# Reshaping a nanobody against a dehydratase

The starting design is a 115-residue nanobody that lies across helices of 4a-hydroxytetrahydrobiopterin dehydratase from Methanomicrobiales. Every structure and binding outcome here comes from computation, with nothing measured.

Target sequence: MECTPDQEGLAPLTRREIADLKSQVPDWRIEEGRLIRRFETAHFMDSIALVTEIARIAKEQEHYPDIRITEYRHVDVIWYSYRYGGITQNDLIMAAKVSAFAQSRSL

Starting nanobody: EVQLVESGGGLVQAGESLRLSCAASGSISNVLLTGWYRQPPGKQREGVAAIFSNGYPLYAESVKGRFAISKANAKNTVYLQMNSLRPEDTAVYYCKVTTLLRDYWGQGTQVTVSS

Modelled complex:
Amino acid sequence: MECTPDQEGLAPLTRREIADLKSQVPDWRIEEGRLIRRFETAHFMDSIALVTEIARIAKEQEHYPDIRITEYRHVDVIWYSYRYGGITQNDLIMAAKVSAFAQSRSL
Amino acid sequence: EVQLVESGGGLVQAGESLRLSCAASGSISNVLLTGWYRQPPGKQREGVAAIFSNGYPLYAESVKGRFAISKANAKNTVYLQMNSLRPEDTAVYYCKVTTLLRDYWGQGTQVTVSS
Repeated sequence: MECTPDQEGLAPLTRREIADLKSQVPDWRIEEGRLIRRFETAHFMDSIALVTEIARIAKEQEHYPDIRITEYRHVDVIWYSYRYGGITQNDLIMAAKVSAFAQSRSL
Repeated sequence: EVQLVESGGGLVQAGESLRLSCAASGSISNVLLTGWYRQPPGKQREGVAAIFSNGYPLYAESVKGRFAISKANAKNTVYLQMNSLRPEDTAVYYCKVTTLLRDYWGQGTQVTVSS
């Protein structure tokens, strides 16, 4: 998806920059050039509720993730900046905000 | 309410240097990064440099090697050292602090680089 009112993106991060900054988002992994975290929920409606809360955070920041729900309870949240063709500082920011939300909700 | 105050802008000749400062009027919790952004005349605002709370800097390609971002934790101040300035660097420069909860913007400081 493109779009981005976020004119504040810098060039995509290099592999070295990502490795150096990974400690800022320790619960997230790098997979195929994307920043990914899988959440586990108890019920399908909990997965939907989690997605809805993450969508609210994304809307406030106008930067949006890819989201997958699989096996009714696995929620993958995936950060990638399609406009720039890689992970940018905005993806790291969003991952940090989602982690803080998850921690505040004991997820 | 906490406010960000930019300073250090001005009129300089190409090749000269300026140092911008961004100081917070009070304590800001849960800072993720502080960045400098600029809006050239007639163009959209663009990112220039950012520094994460752990001190790690990032730069736009157009300024790498010429600009340096740093922070003085004791003063709650982030600096942008701008060397080898070019007319294309002419813009209003804004400081932005991004936290877990909200963003803070400064009012901007004008930098004009004449040939």

Numbering runs sequentially along each chain, without an antibody scheme. The binder's CDR2 loop sets Phe52, Tyr56 and Leu58 around target Leu21. CDR1 and CDR3 meet the helix bearing target Ile93, Ala96 and Lys97, while the framework reaches target Glu8.

Each mutant is compared with the reference, the best design so far. Its substitutions carry forward only if it becomes the new reference.

## F52W/Y59R

Problem: Binder Phe52 rests against target Leu21 and Leu92, while binder Tyr59 grazes target Leu10. What do tryptophan and arginine do here?

Solution: Predicted binding is far stronger, and this mutant becomes the reference. Trp52 keeps both leucines, adds target Gln24 and Ile93, and hydrogen-bonds to target Gln89. Elsewhere, binder Asp103 gains a salt bridge and binder Arg45 loses one. Arg59 stays peripheral, so the broader ring and its NH donor are the likelier cause, though neither substitution is tested alone.

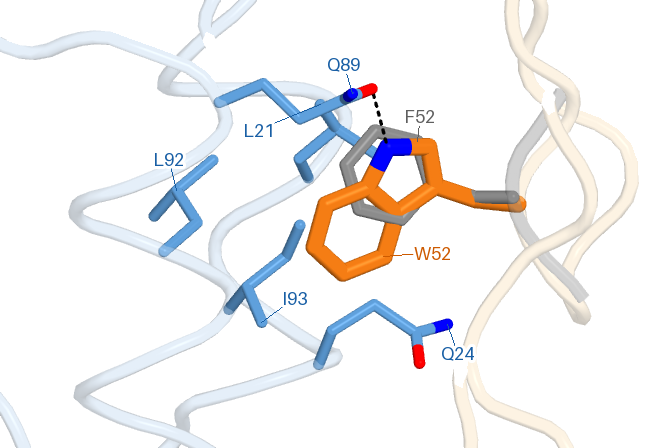
F52W beside target Leu21, Gln89 and Leu92, with the old side chain gray, the new one orange and target residues blue. Dashes in these pictures mark polar contacts in a single prediction; the text counts only contacts that most of the models share.

## Y56W/L58V

Problem: Binder Tyr56 touches target Glu17 and Leu21 and hydrogen-bonds to Asp20. Binder Leu58 sits among target Leu13, Glu17, Leu21 and Gln89. What if the first grows and the second shrinks?

Solution: The mutant is a far poorer predicted binder. Trp56 touches only target Asp20, and Val58 only target Leu10 and Leu13. Both leave target Leu21, probably loosening the hydrophobic cluster.

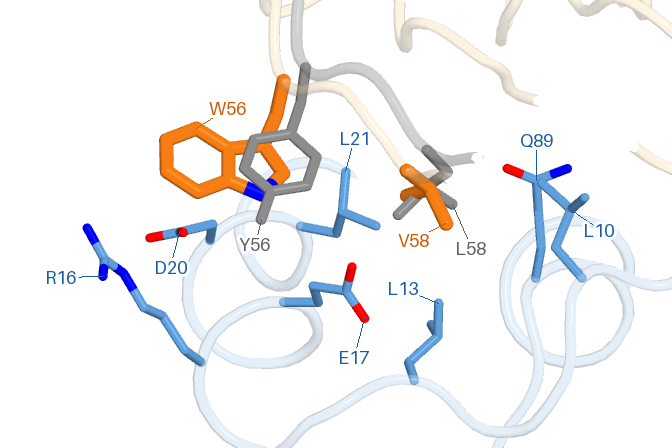
Y56W/L58V near target Leu13, Asp20 and Leu21.

## Y56W

Problem: Does tryptophan alone suit the place of binder Tyr56, beside target Glu17, Asp20 and Leu21?

Solution: It is predicted to bind far more weakly. Only the Asp20 contact survives, without its hydrogen bond. Even with binder Leu58 intact, the double ring seems to fit this surface badly.

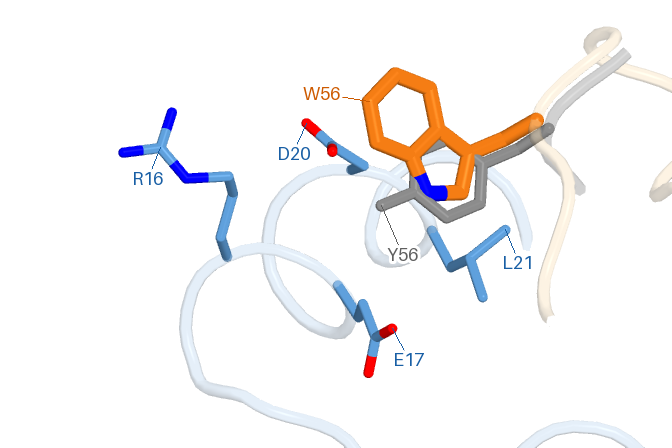
Y56W beside target Glu17, Asp20 and Leu21.

## S53D/D103Y

Problem: Binder Ser53 hydrogen-bonds to target Gln24, and binder Asp103 forms a salt bridge with target Lys97. What follows when they become aspartate and tyrosine?

Solution: The mutant underperforms in silico. Asp53 merely brushes target Gln24, as Tyr103 does target Gln61. Losing both polar links plausibly outweighs a regained backbone hydrogen bond between binder Leu100 and target Lys97.

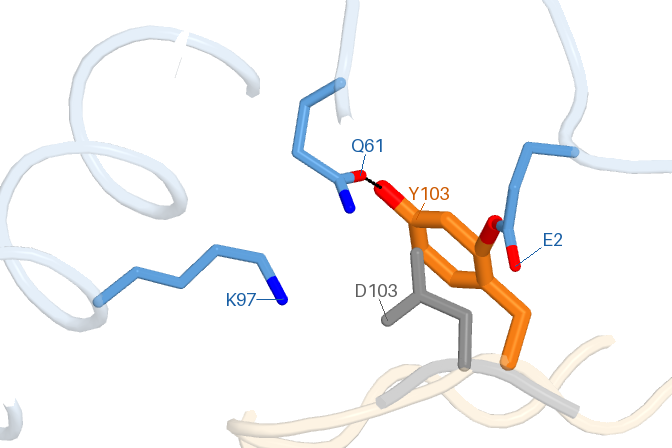
D103Y near target Gln61 and Lys97.

## T98E

Problem: Binder Thr98 lies against target Ile93. How does glutamate fare there?

Solution: Predicted binding is much weaker. Glu98 still touches Ile93, so the likely cost is chemical: a carboxylate gives up water to sit beside a hydrocarbon that cannot compensate it.

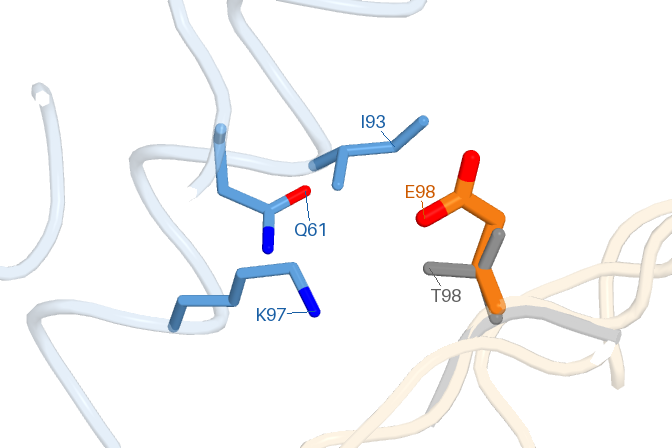
T98E with target Gln61, Ile93 and Lys97.

## Y56F

Problem: Binder Tyr56 hydrogen-bonds to target Asp20. What happens without its hydroxyl?

Solution: Predicted binding is essentially unchanged, and the reference keeps tyrosine. Phe56 loses the hydrogen bond but still covers target Glu17, Asp20 and Leu21, suggesting that ring fit matters more than the hydroxyl.

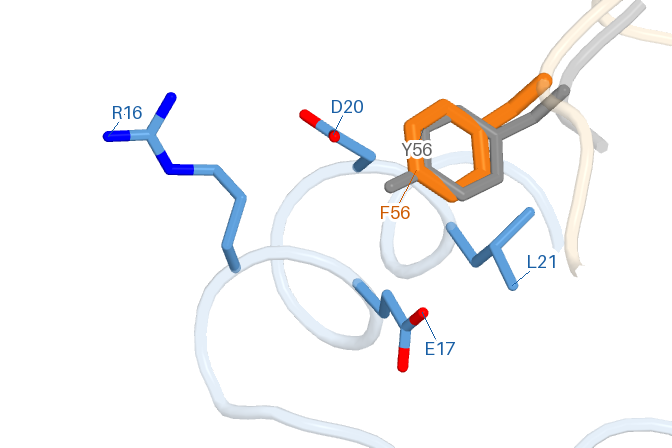
Y56F alongside target Glu17, Asp20 and Leu21.

## L58Q/T98L

Problem: Binder Leu58 contacts target Leu13, Glu17, Leu21 and Gln89, and binder Thr98 meets target Ile93. What if the first turns polar and the second nonpolar?

Solution: This is a much poorer predicted binder. No reliable bound arrangement emerges, so contacts cannot explain it. An amide among the target's leucines is a reasonable suspect, but its effect is not isolated.

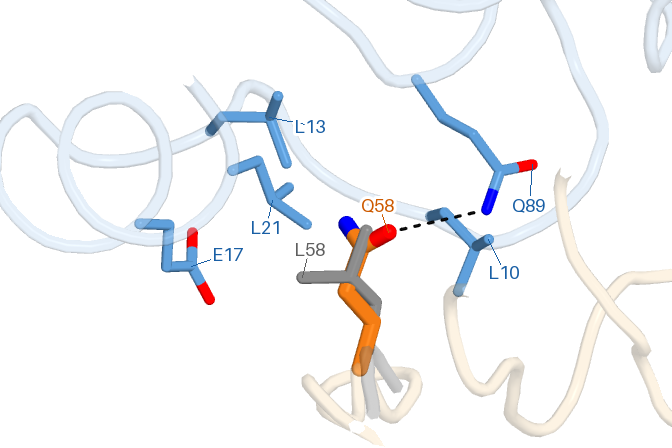
L58Q near target Leu13, Leu21 and Gln89.

## L100H

Problem: Binder Leu100 touches target Ala96 and Ala100. What does histidine change?

Solution: The mutant is predicted to bind more tightly and becomes the reference. His100 touches only target Ala100, so the contacts do not explain the gain. A more polar side chain may suit the edge of the interface.

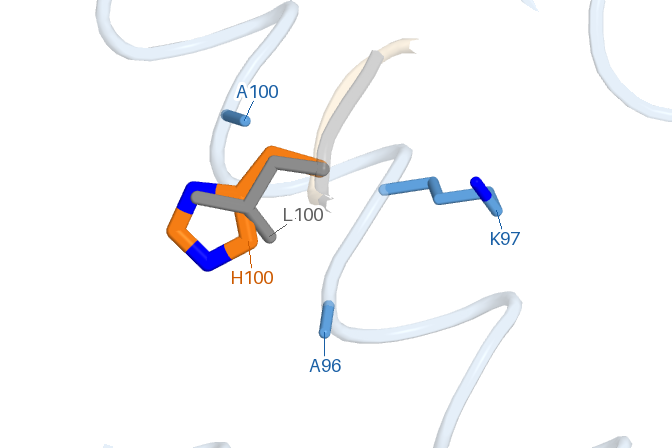
L100H beside target Ala96, Lys97 and Ala100.

## W52Y/N54V

Problem: Binder Trp52 spans target Leu21, Gln24, Gln89, Leu92 and Ile93. Binder Asn54 touches target Gln24 and hydrogen-bonds to the backbone of Asp20. How do tyrosine and valine compare?

Solution: They underperform severely in silico, leaving the binder's placement uncertain. Tyrosine may be too small to span tryptophan's site, and valine's side chain cannot hydrogen-bond. Either could be responsible.

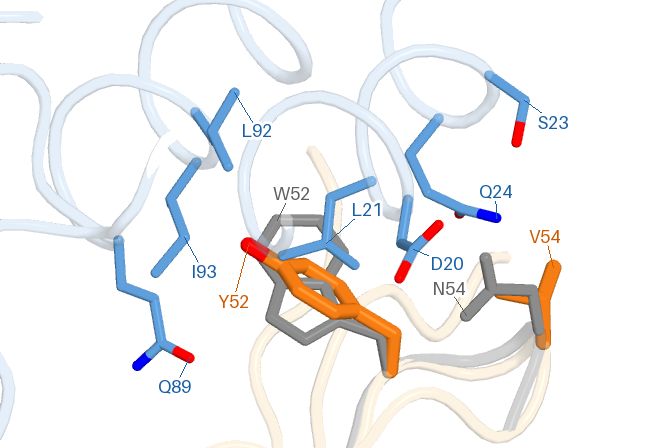
W52Y/N54V laid onto the earlier design's pose, near target Asp20, Gln24 and Gln89.

## T99R

Problem: Binder Thr99 hydrogen-bonds to target Lys97 through its backbone. Does an arginine side chain make a difference?

Solution: Predicted binding is far weaker. The backbone bond persists, leaving the drop unexplained by contacts. Compact, branched threonine may help shape CDR3.

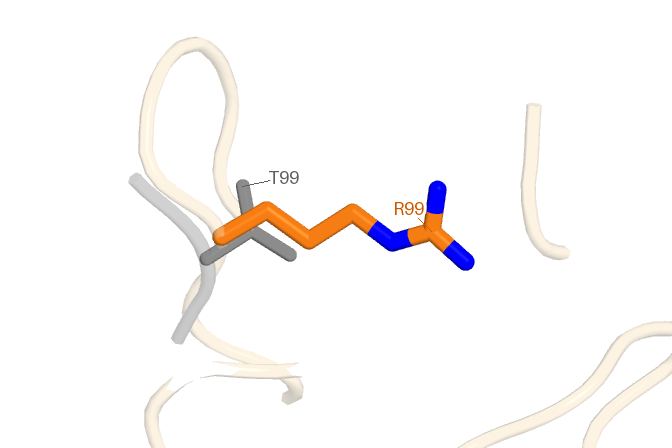
T99R, with no target residue close enough to be drawn.

## L33Y/Y56F

Problem: Binder Leu33 meets target Ile93, and binder Tyr56 covers target Glu17, Asp20 and Leu21. What comes of pairing tyrosine at the first site with phenylalanine at the second?

Solution: The mutant is predicted to bind much more weakly. Tyr33 keeps Ile93, but Phe56 now reaches only Asp20. Because Y56F alone is neutral in an earlier reference, bulky Tyr33 is the likelier cause, perhaps by shifting the binder.

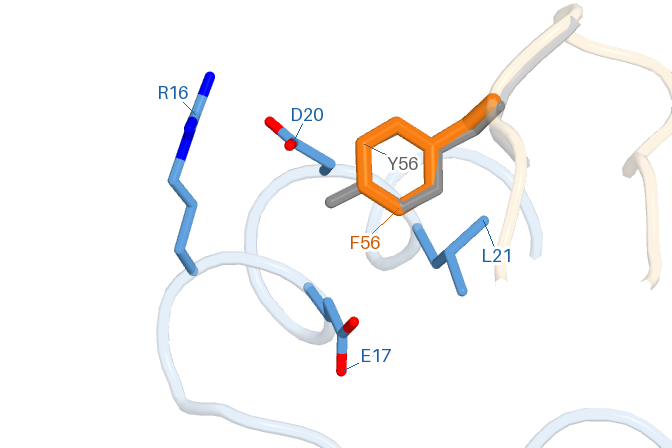
Y56F near target Glu17, Asp20 and Leu21.

## N54L/H100Y

Problem: Binder Asn54 engages target Gln24 and the Asp20 backbone, while binder His100 touches target Ala100. What do leucine and tyrosine bring?

Solution: The result is a far poorer predicted binder. Leu54 touches target Ser23 and Gln24, bonding to the latter through its backbone, and Tyr100 adds target Ala96. The lost Asp20 bond may matter more than these additions, though tyrosine could also contribute.

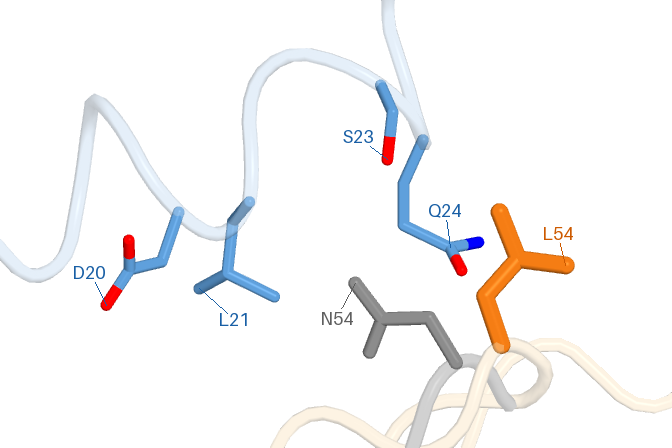
N54L beside target Asp20, Ser23 and Gln24.

## L58D

Problem: Binder Leu58 lies among target Leu13, Glu17, Leu21 and Gln89. How does aspartate do in its place?

Solution: Predicted binding is much weaker, and the complex cannot be modelled with confidence. A negative charge is probably unwelcome both against the leucines and near acidic Glu17.

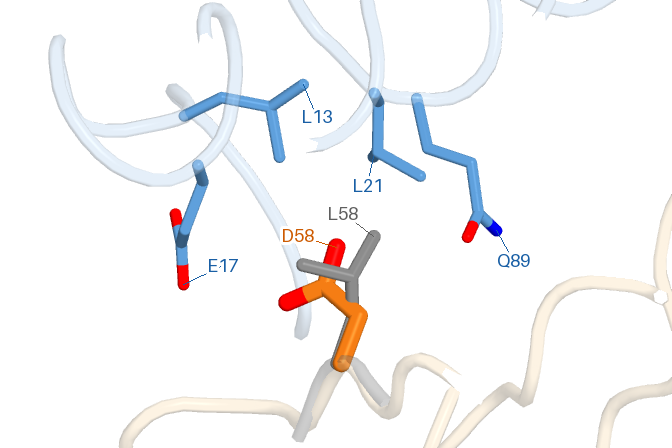
L58D laid onto the earlier design's pose, among target Leu13, Glu17, Leu21 and Gln89.

## L58M/R59Y

Problem: Binder Leu58 occupies that same patch, and binder Arg59 skims target Leu10. What about methionine together with the original tyrosine?

Solution: The pair underperforms by a wide margin in silico. Met58 keeps target Leu13 and Gln89 but loses Glu17 and Leu21, and binder Tyr56 loses its hydrogen bond. Tyr59 stays marginal, which suggests that position 58 needs leucine's shape as well as its hydrophobicity, although the reversion may share the blame.

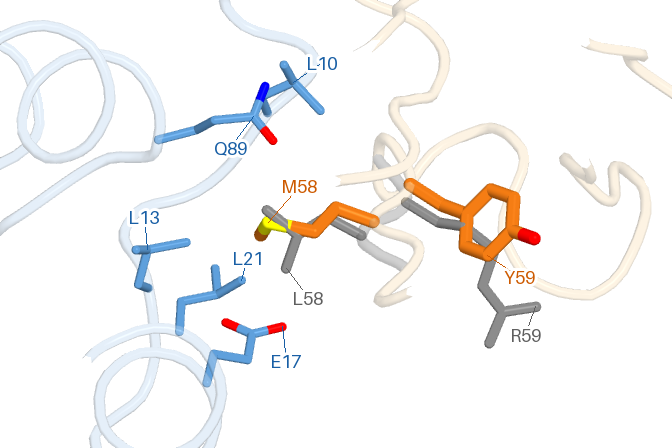
L58M/R59Y near target Leu10, Leu13 and Leu21.

## L32I/T98I

Problem: Binder Leu32 touches target Ala96, and binder Thr98 touches target Ile93. What if both become isoleucine?

Solution: The mutant outperforms the reference in silico and replaces it. Both positions keep their partners, while binder Leu33 gains target Gln89 and binder Tyr56 loses target Glu17. Ile98 retains threonine's branching without the hydroxyl, which plausibly suits Ile93, but the credit belongs to the pair.

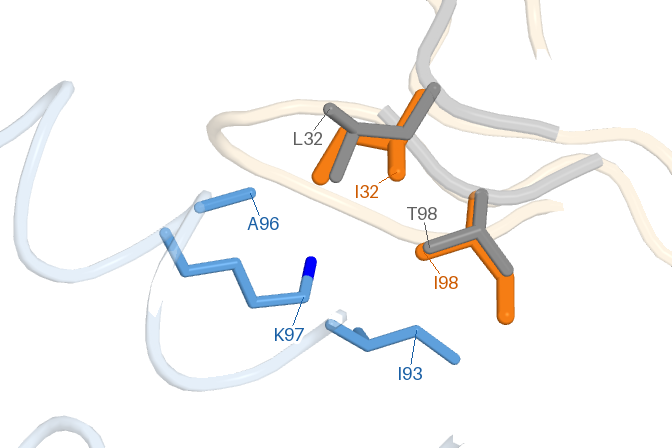
L32I/T98I with target Ile93, Ala96 and Lys97.

## T99W

Problem: Binder Thr99 holds target Lys97 by a backbone hydrogen bond. What does tryptophan do here?

Solution: The mutant is predicted to bind far more weakly. Trp99 finds no lasting target contact, although new hydrogen bonds to target Gln7 and Gln61 appear elsewhere. As with arginine, a large side chain may distort the loop.

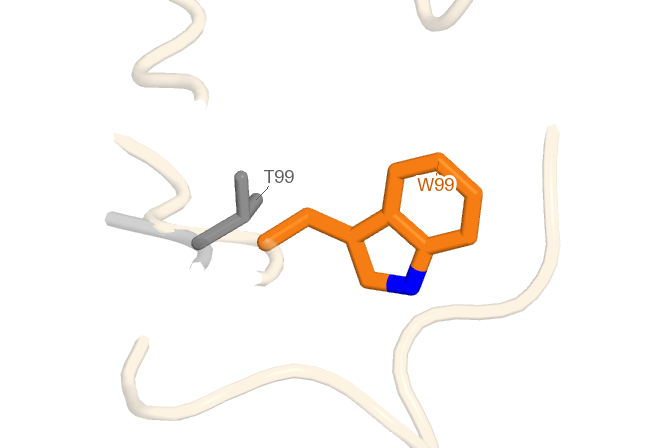
T99W, with no target residue near enough to be drawn.

## Y56L/Y104L

Problem: Binder Tyr56 contacts target Asp20 and Leu21, whereas binder Tyr104 has no consistent target partner. How does leucine fare at both?

Solution: Predicted binding is weaker. Leu56 keeps both neighbours without the hydrogen bond, Leu104 stays unengaged, and binder Gly47 loses its backbone bond to target Gln7. Since phenylalanine is tolerated at 56, the missing ring may be the cost, though an indirect effect of Leu104 is possible.

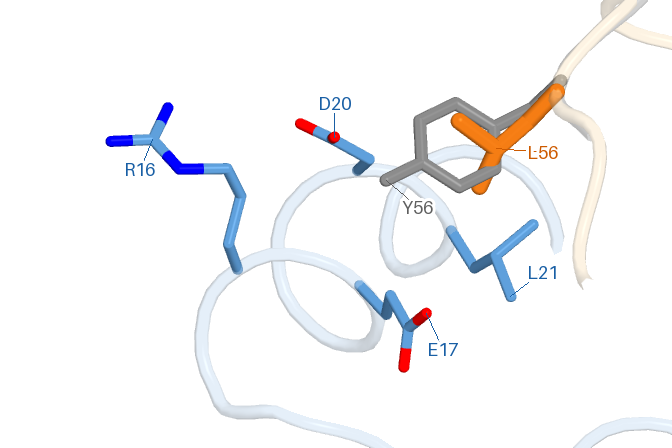
Y56L beside target Asp20 and Leu21.

## L33Q/L58H

Problem: Binder Leu33 touches target Gln89 and Ile93, and binder Leu58 touches target Leu13, Glu17, Leu21 and Gln89. What happens with side chains that can hydrogen-bond?

Solution: This is a much poorer predicted binder. Both new residues bond to Gln89 but lose their other partners, and binder Gly47 and Tyr56 lose hydrogen bonds. The new polar links apparently cannot repay the lost hydrophobic packing.

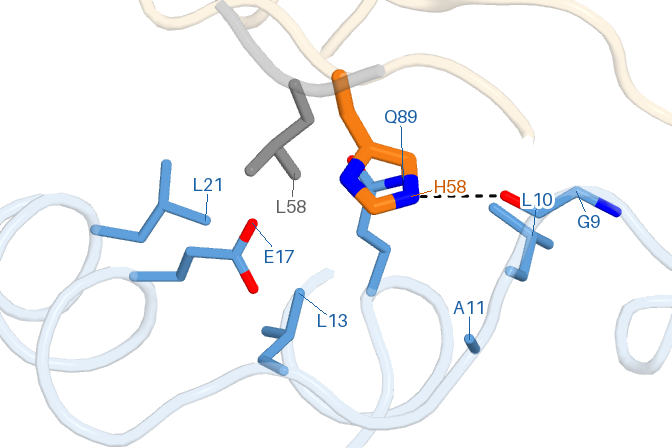
L58H among target Leu13, Glu17, Leu21 and Gln89.

## Y56I/L58R

Problem: Binder Tyr56 meets target Asp20 and Leu21, while binder Leu58 lies by target Glu17 and the neighbouring leucines. How do isoleucine and arginine compare?

Solution: The mutant is predicted to bind more weakly. Ile56 keeps its neighbours but loses the hydrogen bond. Arg58 retains target Leu13, forms a salt bridge with Glu17 and bonds to the Ala11 backbone, yet gives up Leu21 and Gln89. Charge pairing may only partly offset the lost packing.

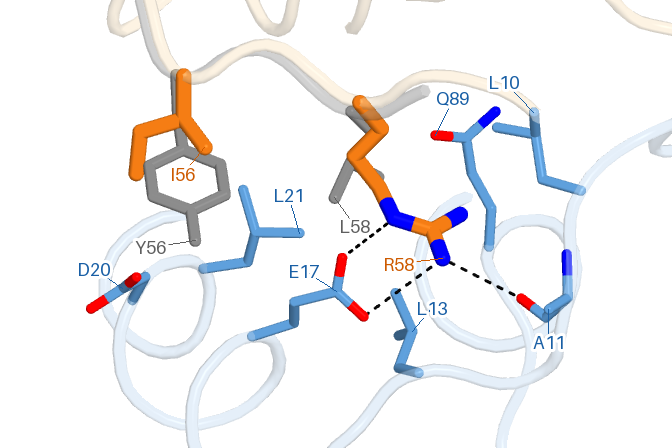
Y56I/L58R near target Ala11, Glu17, Asp20 and Leu21.

## The final design: L32I/F52W/Y59R/T98I/L100H

The best design overall is the reference established by L32I/T98I, a far better predicted binder than the start, with a confidently modelled interface.

Final sequence: EVQLVESGGGLVQAGESLRLSCAASGSISNVILTGWYRQPPGKQREGVAAIWSNGYPLRAESVKGRFAISKANAKNTVYLQMNSLRPEDTAVYYCKVITHLRDYWGQGTQVTVSS

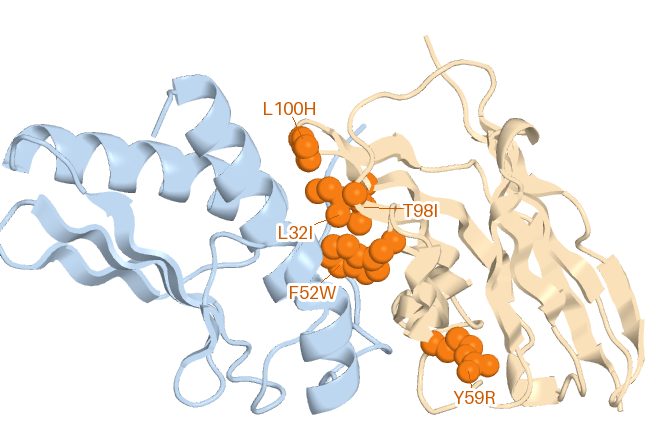
The whole final complex, with the target pale blue, the binder pale orange and side chains that differ from the start as orange spheres.

## What this target wants

The predictions favor close-fitting hydrophobic cover for target Leu13, Leu21, Leu92 and Ile93. In the binder's CDR2, that means tryptophan at 52, a single aromatic ring at 56 and leucine at 58, where every mutant carrying a replacement underperforms in silico. In CDR1 and CDR3, they favor leucine at 33, isoleucines together at 32 and 98, compact threonine at 99 and histidine at 100.

Around this core, the modelled polar links look worth keeping, notably binder Ser53 and Asn54 with target Gln24, and binder Asp103 with target Lys97. The predictions disfavor acidic residues at binder positions 58 and 98, tryptophan at 56, large side chains at 99, and trading well-fitted hydrophobic contacts for extra hydrogen bonds.